# Reading an antibody interface on a clostridial thioesterase

A loop phenylalanine, flanked by basic residues, marks this site on 4-hydroxybenzoyl-CoA thioesterase from Clostridia. The binder is an antibody Fv with a heavy chain (HC) and a light chain (LC).

Target sequence: MISESKIIVRYQETDQMGIAHHSVYPVWFEVARTDFIKKLGITYSEIEKMGVMLPLTEVTCKYYKGTRYEDELTVTARVLSVSPSRMTFGYQVFLPGEKRPVSEGTTSHGFVDSGTFRAMNLKKRFPKLYQDLFDSIELRDAGG

Starting design: VH: EVTLKESGPALVKPTQTLTLTCTFSGFSLSTGAIGVGWIRQPPGKALEWLANIYGNGRKDYNPSLKNRLTISKDTSKNQVVLTMTNMDPVDTATYYCARAMFLAFDVWGQGTMVTVSS VL: DIQMTQSPSSLSASVGDRVTITCLASEDIYVLLAWYQQKPGKAPKLLIYAASSLQSGVPSRFSGSGSGTDYTLTISSLQPEDFATYYCQQYISLSLTFGGGTKVEIK

The two are predicted to dock like this:
């Protein structure tokens, strides 16, 4: 499963030369991650009711080509890995009509109980949610 | 519009194998996030979940019936097939197929009545 | 398996009454609970998911609440079309289980 999000580079996201600052890319990744979760058929409000938090533990970003004020970007998100204690998303950023991404990145997240603020084992507590996230990894083209 | 329809025999003899087909339209069984499940209901009794199959081929079975159940799919025909071995009169029920989403079963077929008797 | 116990097993009520149906899980299901309505001779219909979220097209007189092991379905003002059997179902586990049902009858 891969989600796509459309983003227009805003003036306030750019430097004096109109080039997007490297620090805005993780914000674009967050937009894409939110859209991915909705595509699974679950909302953030439902995750919050379950008492689950997904604190960010690591962000990576590679920059191949700059983006500019008013560029229309496609940002993709997918799940790269899931374990009982953490998951990792992968992202790519595209300019229109380009086959190669202008940027790539990852975010890694722990699973935390919002009431105790302690790490949780997602597979034990939410077996179906865990399996559904695991099955969202890009194995669909292999037929399962 | 999403629809599902069950088909199969109305009468099965004890010890025989039941084969039920669910034919669906309005969605694809192409991802692990979407599945089709089977649920049965004996006359005047509660619902009982049997099995699910998902677009990626993942299968989940009711543990008490796992040895008697096989679920499979034909994605090109939009069909899911349930096979239940060694039928007994206690297995007399209405059998439903339903779309399995993250949120349980959101769309159901009309059901098919299966009677097990000699 | 997670056992789902519904109460009462049946109840009689009049049009306009407030009706409350209870579902008790044998362990914490963290609001991963659905409610279904089934009329005689018909397939079940999803009413509520995630304990309190209304399915599209379901009248607002239906509401769900609860947490942990204790969940309720409420019909704020019973209508003639609401006489049916209601089932809860947990979906936290890979082994899905339904409650025994609650039949709502006209008084």
């Amino acid at each position: 499963m891969i989600s796509e999000s459309k983003i227009i580079v805003r003036y306030q996201e750019t430097d004096q030369m109109g080039i997007a600052h490297h620090s805005v890319y993780p914000v674009w990744f967050e937009v894409a991650r939110t859209d991915f979760i909705k595509k699974l058929g679950i909302t953030y409000s439902e995750i919050e009711k379950m008492g689950v938090m997904l604190p960010l533990t690591e962000v990576t970003c590679k920059y191949y080509k700059g983006t500019r004020y008013e560029d229309e970007l496609t940002v993709t998100a997918r799940v790269l890995s899931v374990s009982p204690s953490r998951m990792t998303f992968g992202y790519q950023v595209f300019l229109p009509g380009e086959k190669r991404p202008v940027s790539e990145g990852t975010t890694s997240h722990g699973f935390v109980d919002s009431g105790t603020f302690r790490a949780m084992n997602l597979k034990k507590r939410f077996p179906k949610l865990y399996q559904d996230l695991f099955d969202s990894i890009e194995l669909r083209d292999a037929g399962g | 519009e999403v629809t599902l329809k069950e088909s199969g025999p109305a009468l099965v003899k004890p010890t025989q194998t039941l084969t039920l087909t669910c034919t669906f339209s309005g969605f694809s069984l192409s991802t692990g996030a979407i599945g089709v499940g089977w649920i049965r209901q004996p006359p005047g009794k509660a619902l009982e979940w049997l099995a699910n199959i998902y677009g990626n081929g993942r299968k989940d079975y009711n543990p008490s019936l796992k040895n008697r159940l096989t679920i499979s799919k034909d994605t090109s025909k939009n069909q899911v097939v349930l096979t239940m071995t060694n039928m007994d009169p206690v297995d007399t029920a209405t059998y439903y197929c339903a779309r399995a989403m993250f949120l349980a079963f959101d769309v159901w077929g009309q059901g098919t009545m299966v009677t097990v008797s000699s | 398996d997670i056992q789902m116990t519904q109460s009462p097993s049946s109840l009689s009520a009049s049009v306009g009454d407030r009706v409350t149906i209870t579902c008790l899980a044998s362990e914490d299901i963290y609001v991963l609970l659905a409610w279904y309505q089934q009329k005689p001779g018909k397939a079940p219909k999803l009413l509520i998911y995630a304990a309190s979220s209304l399915q599209s097209g379901v009248p607002s007189r239906f509401s769900g609440s609860g947490s942990g092991t204790d969940y309720t379905l409420t019909i704020s003002s019973l209508q003639p079309e609401d006489f049916a059997t209601y089932y809860c179902q947990q979906y936290i586990s890979l082994s899905l289980t339904f409650g025994g049902g609650t039949k709502v009858e006209i008084k």

Every structure and outcome here is a prediction, with no measured affinity behind it. Numbering runs sequentially along each chain rather than by an antibody scheme, and residues without an HC or LC label belong to the target.

## The light-chain face and the charged contacts of CDR-H2

Problem 1: LC A50 rests against E46. What does the swap LC A50R do?

Solution: It is predicted to be strongly deleterious, and the starting design remains the current lead. No reliable binding pose emerges. Arginine could in principle pair with E46, but there may be too little room for it.

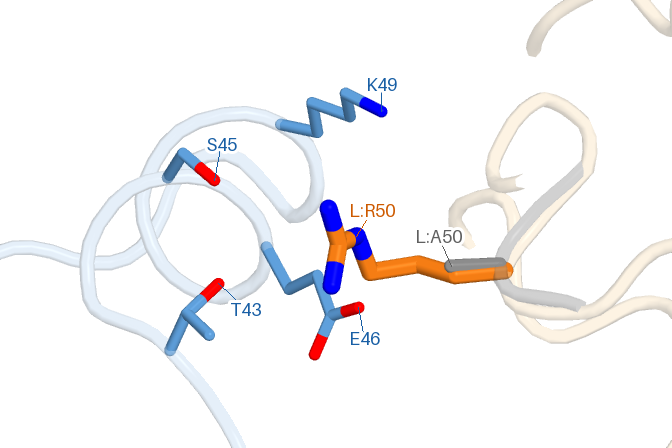
LC A50R is overlaid on the earlier pose near T43, S45, E46 and K49, with the old side chain gray, the new one orange and target residues blue. Here and below, any dashes link polar atoms that lie close in one sampled model; some don't hold up in repeat predictions, and the text doesn't count them.

Problem 2: HC R58 forms salt bridges with D132 and D135 and touches Q131. LC Y30 lies against R125 and F126, hydrogen-bonding to the former. How do HC R58H and LC Y30E fare?

Solution: The pair is predicted to be highly deleterious and is dropped. The antibody cannot be placed with confidence. Histidine probably lacks the reach and charge for those bridges, while glutamate removes an aromatic surface; either could be responsible.

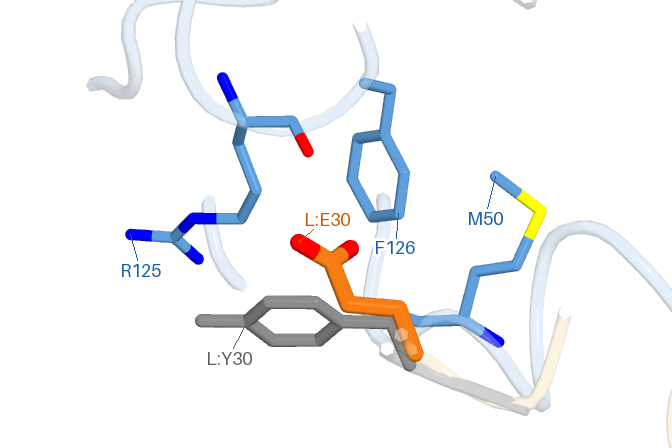
LC Y30E is overlaid on the earlier pose beside M50, R125 and F126.

Problem 3: Framework residue LC Y49 leans on E46. What follows from LC Y49K?

Solution: Predicted to be strongly beneficial, this variant becomes the current lead. The lysine makes a salt bridge with E46, a plausible source of the gain in this setting. Elsewhere, HC G32 and HC Y54 reach K128, while LC I92 loses its backbone hydrogen bond to K128 and LC L94 leaves Q131.

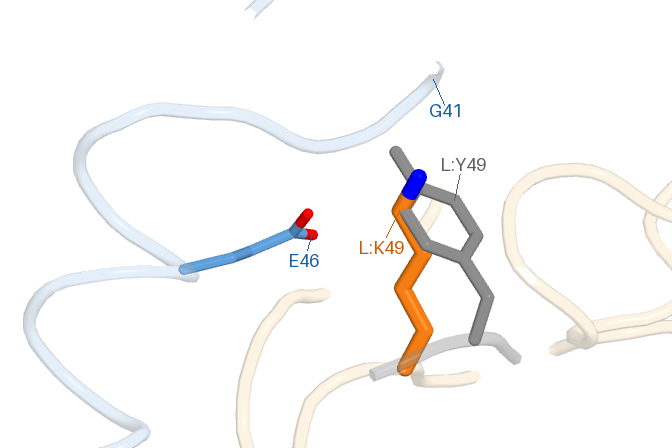
LC Y49K is shown with G41 and E46.

Problem 4: HC Y54 touches K128, and LC V31 touches target K49 and M50. What happens with HC Y54E and LC V31Q?

Solution: The prediction is neutral, so neither is kept. The glutamate bridges to K128 but sits near the like-charged D132, and the glutamine contacts only target K49. HC G32 also loses its bond to K128. Gains and losses may cancel.

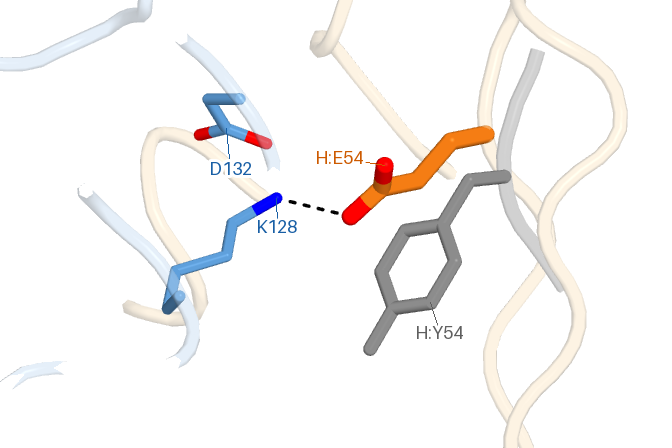
HC Y54E appears with K128 and D132.

## CDR-H3 and the nonpolar patches

Problem 5: HC F102 nestles against I42, K128 and L129, while LC L32 spans M50 and F126. What comes of HC F102Y with LC L32I?

Solution: This step is predicted to be strongly deleterious, leaving the lead unchanged. The tyrosine keeps those neighbors and hydrogen-bonds to the L129 backbone, but the isoleucine loses M50. Burying a hydroxyl, uncovering M50 or both may be costly.

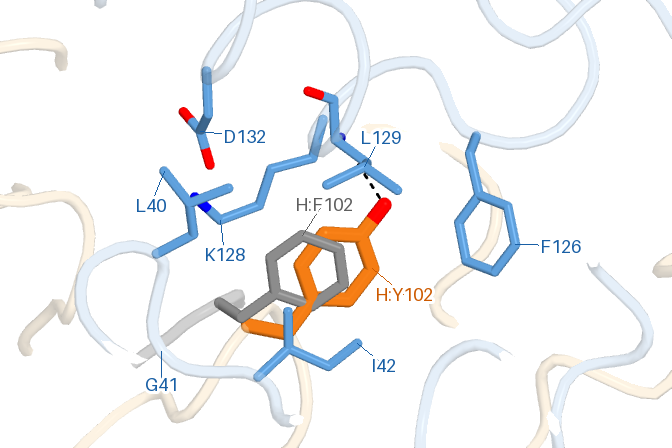
HC F102Y is shown among L40, G41, I42, F126, K128, L129 and D132.

Problem 6: HC R58 holds Q131, D132 and D135 close to the like-charged K128, and HC F102 still meets I42, K128 and L129. What about HC R58S with HC F102Y?

Solution: The predicted effect is severely deleterious, and both are discarded. There is no dependable pose to inspect. Serine cannot form salt bridges, a likely cost, though the tyrosine may contribute too.

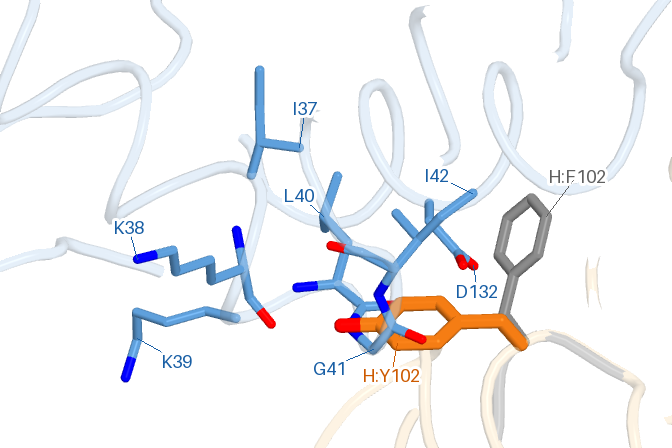
HC F102Y is overlaid on the earlier pose near L40, G41, I42 and D132.

Problem 7: HC N56 hydrogen-bonds to D135, and HC F102 covers I42, K128 and L129. How do HC N56S and HC F102I compare?

Solution: Together they are predicted to be beneficial, and both enter the current lead. Serine keeps the bond and packs against D135. Isoleucine contacts L40, G41, I42, L129 and D132, suggesting that a branched aliphatic chain suits this largely nonpolar patch. HC L103 gains I42 and E46, and LC S53 bonds to E46, while some other HC contacts with K128 and L40 lapse. Neither swap can take sole credit.

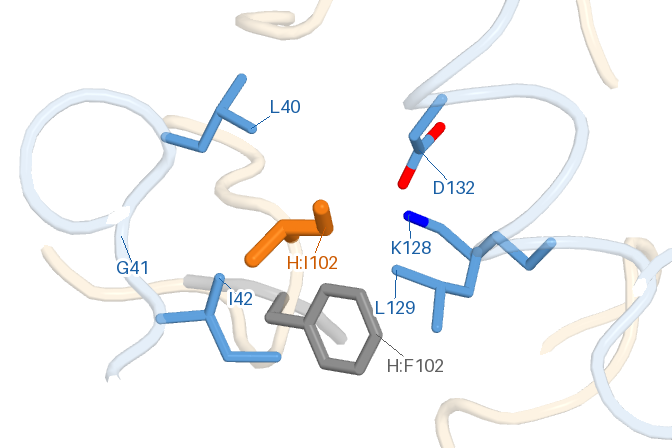
HC F102I is shown with L40, G41, I42, K128, L129 and D132.

Problem 8: LC L32 lies on M50 and F126, and LC S52 hydrogen-bonds to target K49. What do LC L32D and LC S52E bring?

Solution: They are predicted to be deleterious and are set aside. Glutamate gains a salt bridge with target K49 and HC M101 a backbone bond to K128, but aspartate loses M50. Placing a charge against nonpolar residues probably outweighs the gains.

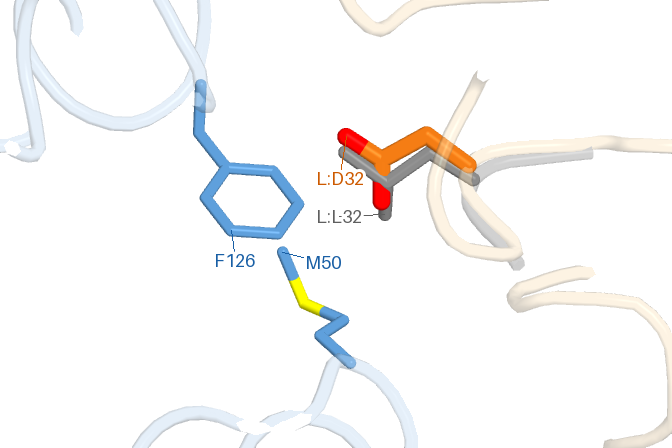
LC L32D appears beside M50 and F126.

## The helix around D132 and the rim of the site

Problem 9: HC G55 has no lasting target contact, and LC Y91 rests on K128. What results from HC G55Y and LC Y91A?

Solution: The step is predicted to be neutral, and the lead stands. The new tyrosine hydrogen-bonds to the D135 backbone and HC A33 meets L40, while LC A91 only grazes K128. One contact may simply replace another.

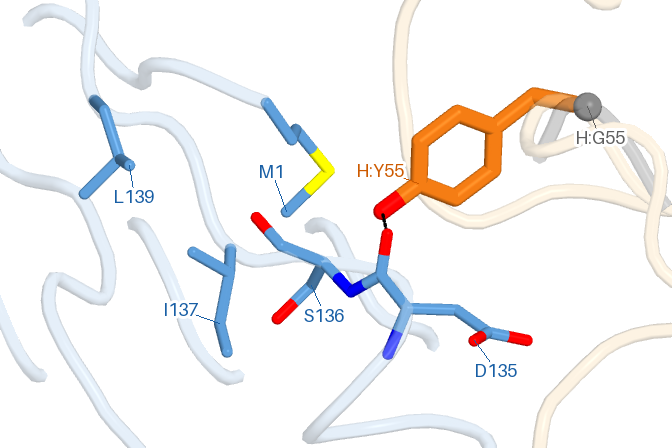
HC G55Y is shown with target M1, D135, S136, I137 and L139.

Problem 10: HC A33 just brushes L40 and D132, and LC K49 now hydrogen-bonds to the G41 backbone. What is the effect of HC A33P with LC K49Y?

Solution: A beneficial prediction makes this the current lead. Proline settles against D132 and S136 and may stiffen its loop. LC L94 gains P127, but the restored tyrosine scarcely reaches E46, and other packing there fades. The lysine had already lost its salt bridge, which may make it dispensable, though the swaps are not tested separately.

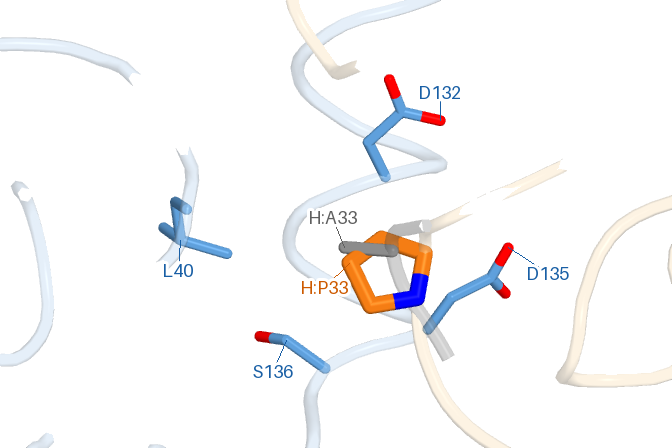
HC A33P is shown near L40, D132, D135 and S136.

Problem 11: HC P33 contacts D132 and S136, and HC L103 contacts I42. How do HC P33A and HC L103Y fare?

Solution: Strongly deleterious is the prediction, so the lead holds. Alanine keeps only D132, and tyrosine trades I42 for G41. The lost packing seems to matter more than new backbone bonds from HC M101 and HC I102 to K128.

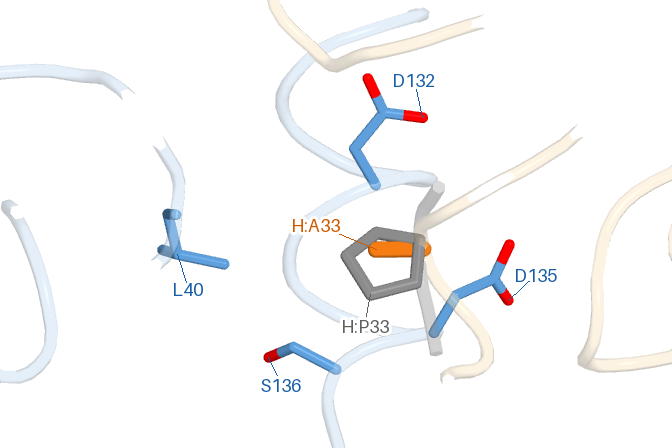
HC P33A is shown near L40, D132, D135 and S136.

## The light-chain loops around F126

Problem 12: LC I92 touches F126 and shares a backbone hydrogen bond with K128, while HC P33 meets D132 and S136. What happens with LC I92Y and HC P33A?

Solution: The combination is predicted to be highly deleterious and is not kept. Tyrosine spreads over R125, F126 and P127, bonding to the R125 backbone, but the K128 bond disappears. Alanine gives up S136, and HC I102 loses G41 and L129. Either swap may unsettle the HC side.

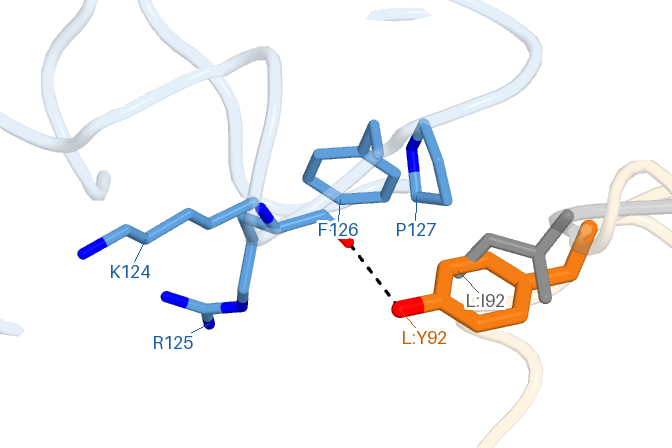
LC I92Y appears with K124, R125, F126 and P127.

Problem 13: LC V31 touches target K49 and M50, and LC I92 engages F126 and the K128 backbone. What do LC V31M and LC I92W do?

Solution: They are predicted to be deleterious, and the lead stays. Tryptophan makes the same contacts as the tyrosine while retaining the K128 bond, yet HC I102 again loses G41 and L129, hinting that a large ring shifts the antibody. Methionine keeps only M50, and LC S52 releases target K49, which may also cost.

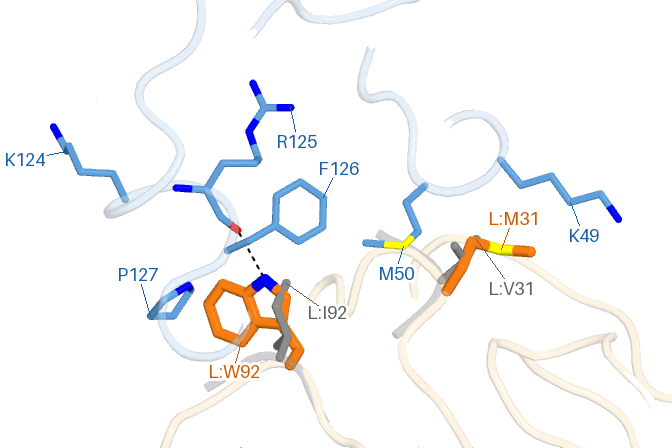
LC I92W and LC V31M are shown with target K49, M50, K124, R125, F126 and P127.

Problem 14: LC L32 sits against M50 and F126. What does LC L32V change?

Solution: The swap is predicted to be neutral, so leucine stays. Valine keeps both contacts, which probably explains the tolerance, since isoleucine and aspartate each lose M50. LC Y49 gains E46 and HC Y54 gains K128, while LC V31 leaves target K49.

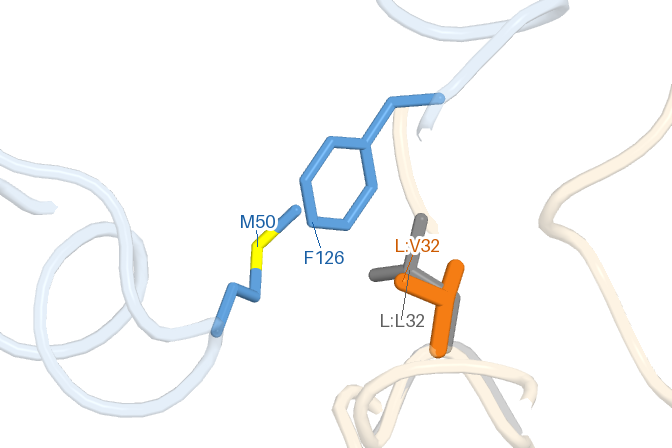
LC L32V appears beside M50 and F126.

## The whole interface

The best design is the lead from step 10, predicted to be far better than the start. It carries HC A33P, HC N56S and HC F102I, with the LC back at its starting sequence.

Final design: VH: EVTLKESGPALVKPTQTLTLTCTFSGFSLSTGPIGVGWIRQPPGKALEWLANIYGSGRKDYNPSLKNRLTISKDTSKNQVVLTMTNMDPVDTATYYCARAMILAFDVWGQGTMVTVSS VL: DIQMTQSPSSLSASVGDRVTITCLASEDIYVLLAWYQQKPGKAPKLLIYAASSLQSGVPSRFSGSGSGTDYTLTISSLQPEDFATYYCQQYISLSLTFGGGTKVEIK

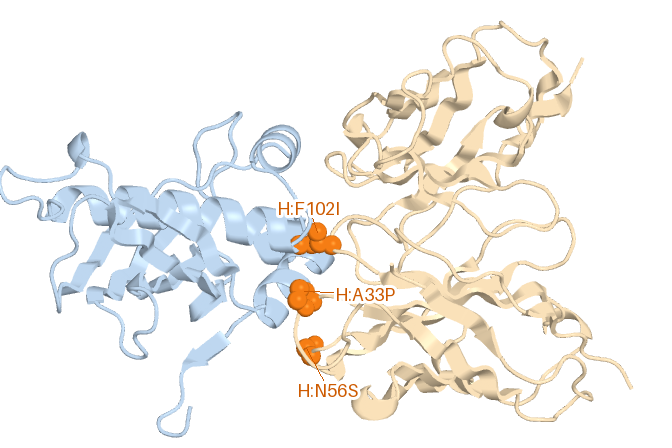
The final complex shows the target in pale blue and the binder in pale orange, with side chains that differ from the start as orange spheres.

On the HC, the predictions favor compact nonpolar side chains: HC P33 against D132 and S136, HC I102 against L40, G41 and L129, and HC L103 on I42. The acidic D132 and D135 call for the long, positive HC R58, with the small, polar HC S56 also bonding to D135.

On the LC, they favor surrounding F126 with aromatic LC Y30, aliphatic LC I92 and a leucine or valine at LC 32 that also reaches M50. LC S52 and LC S53 supply hydrogen bonds to target K49 and E46. Lysine at LC 49 appears useful when it can pair with E46.

The predictions disfavor arginine at LC 50. Less certainly, because these swaps come in pairs, they also argue against replacing HC R58, putting acids at LC 30 or LC 32, and placing large rings at LC 92, HC 102 or HC 103, even where a new hydrogen bond results.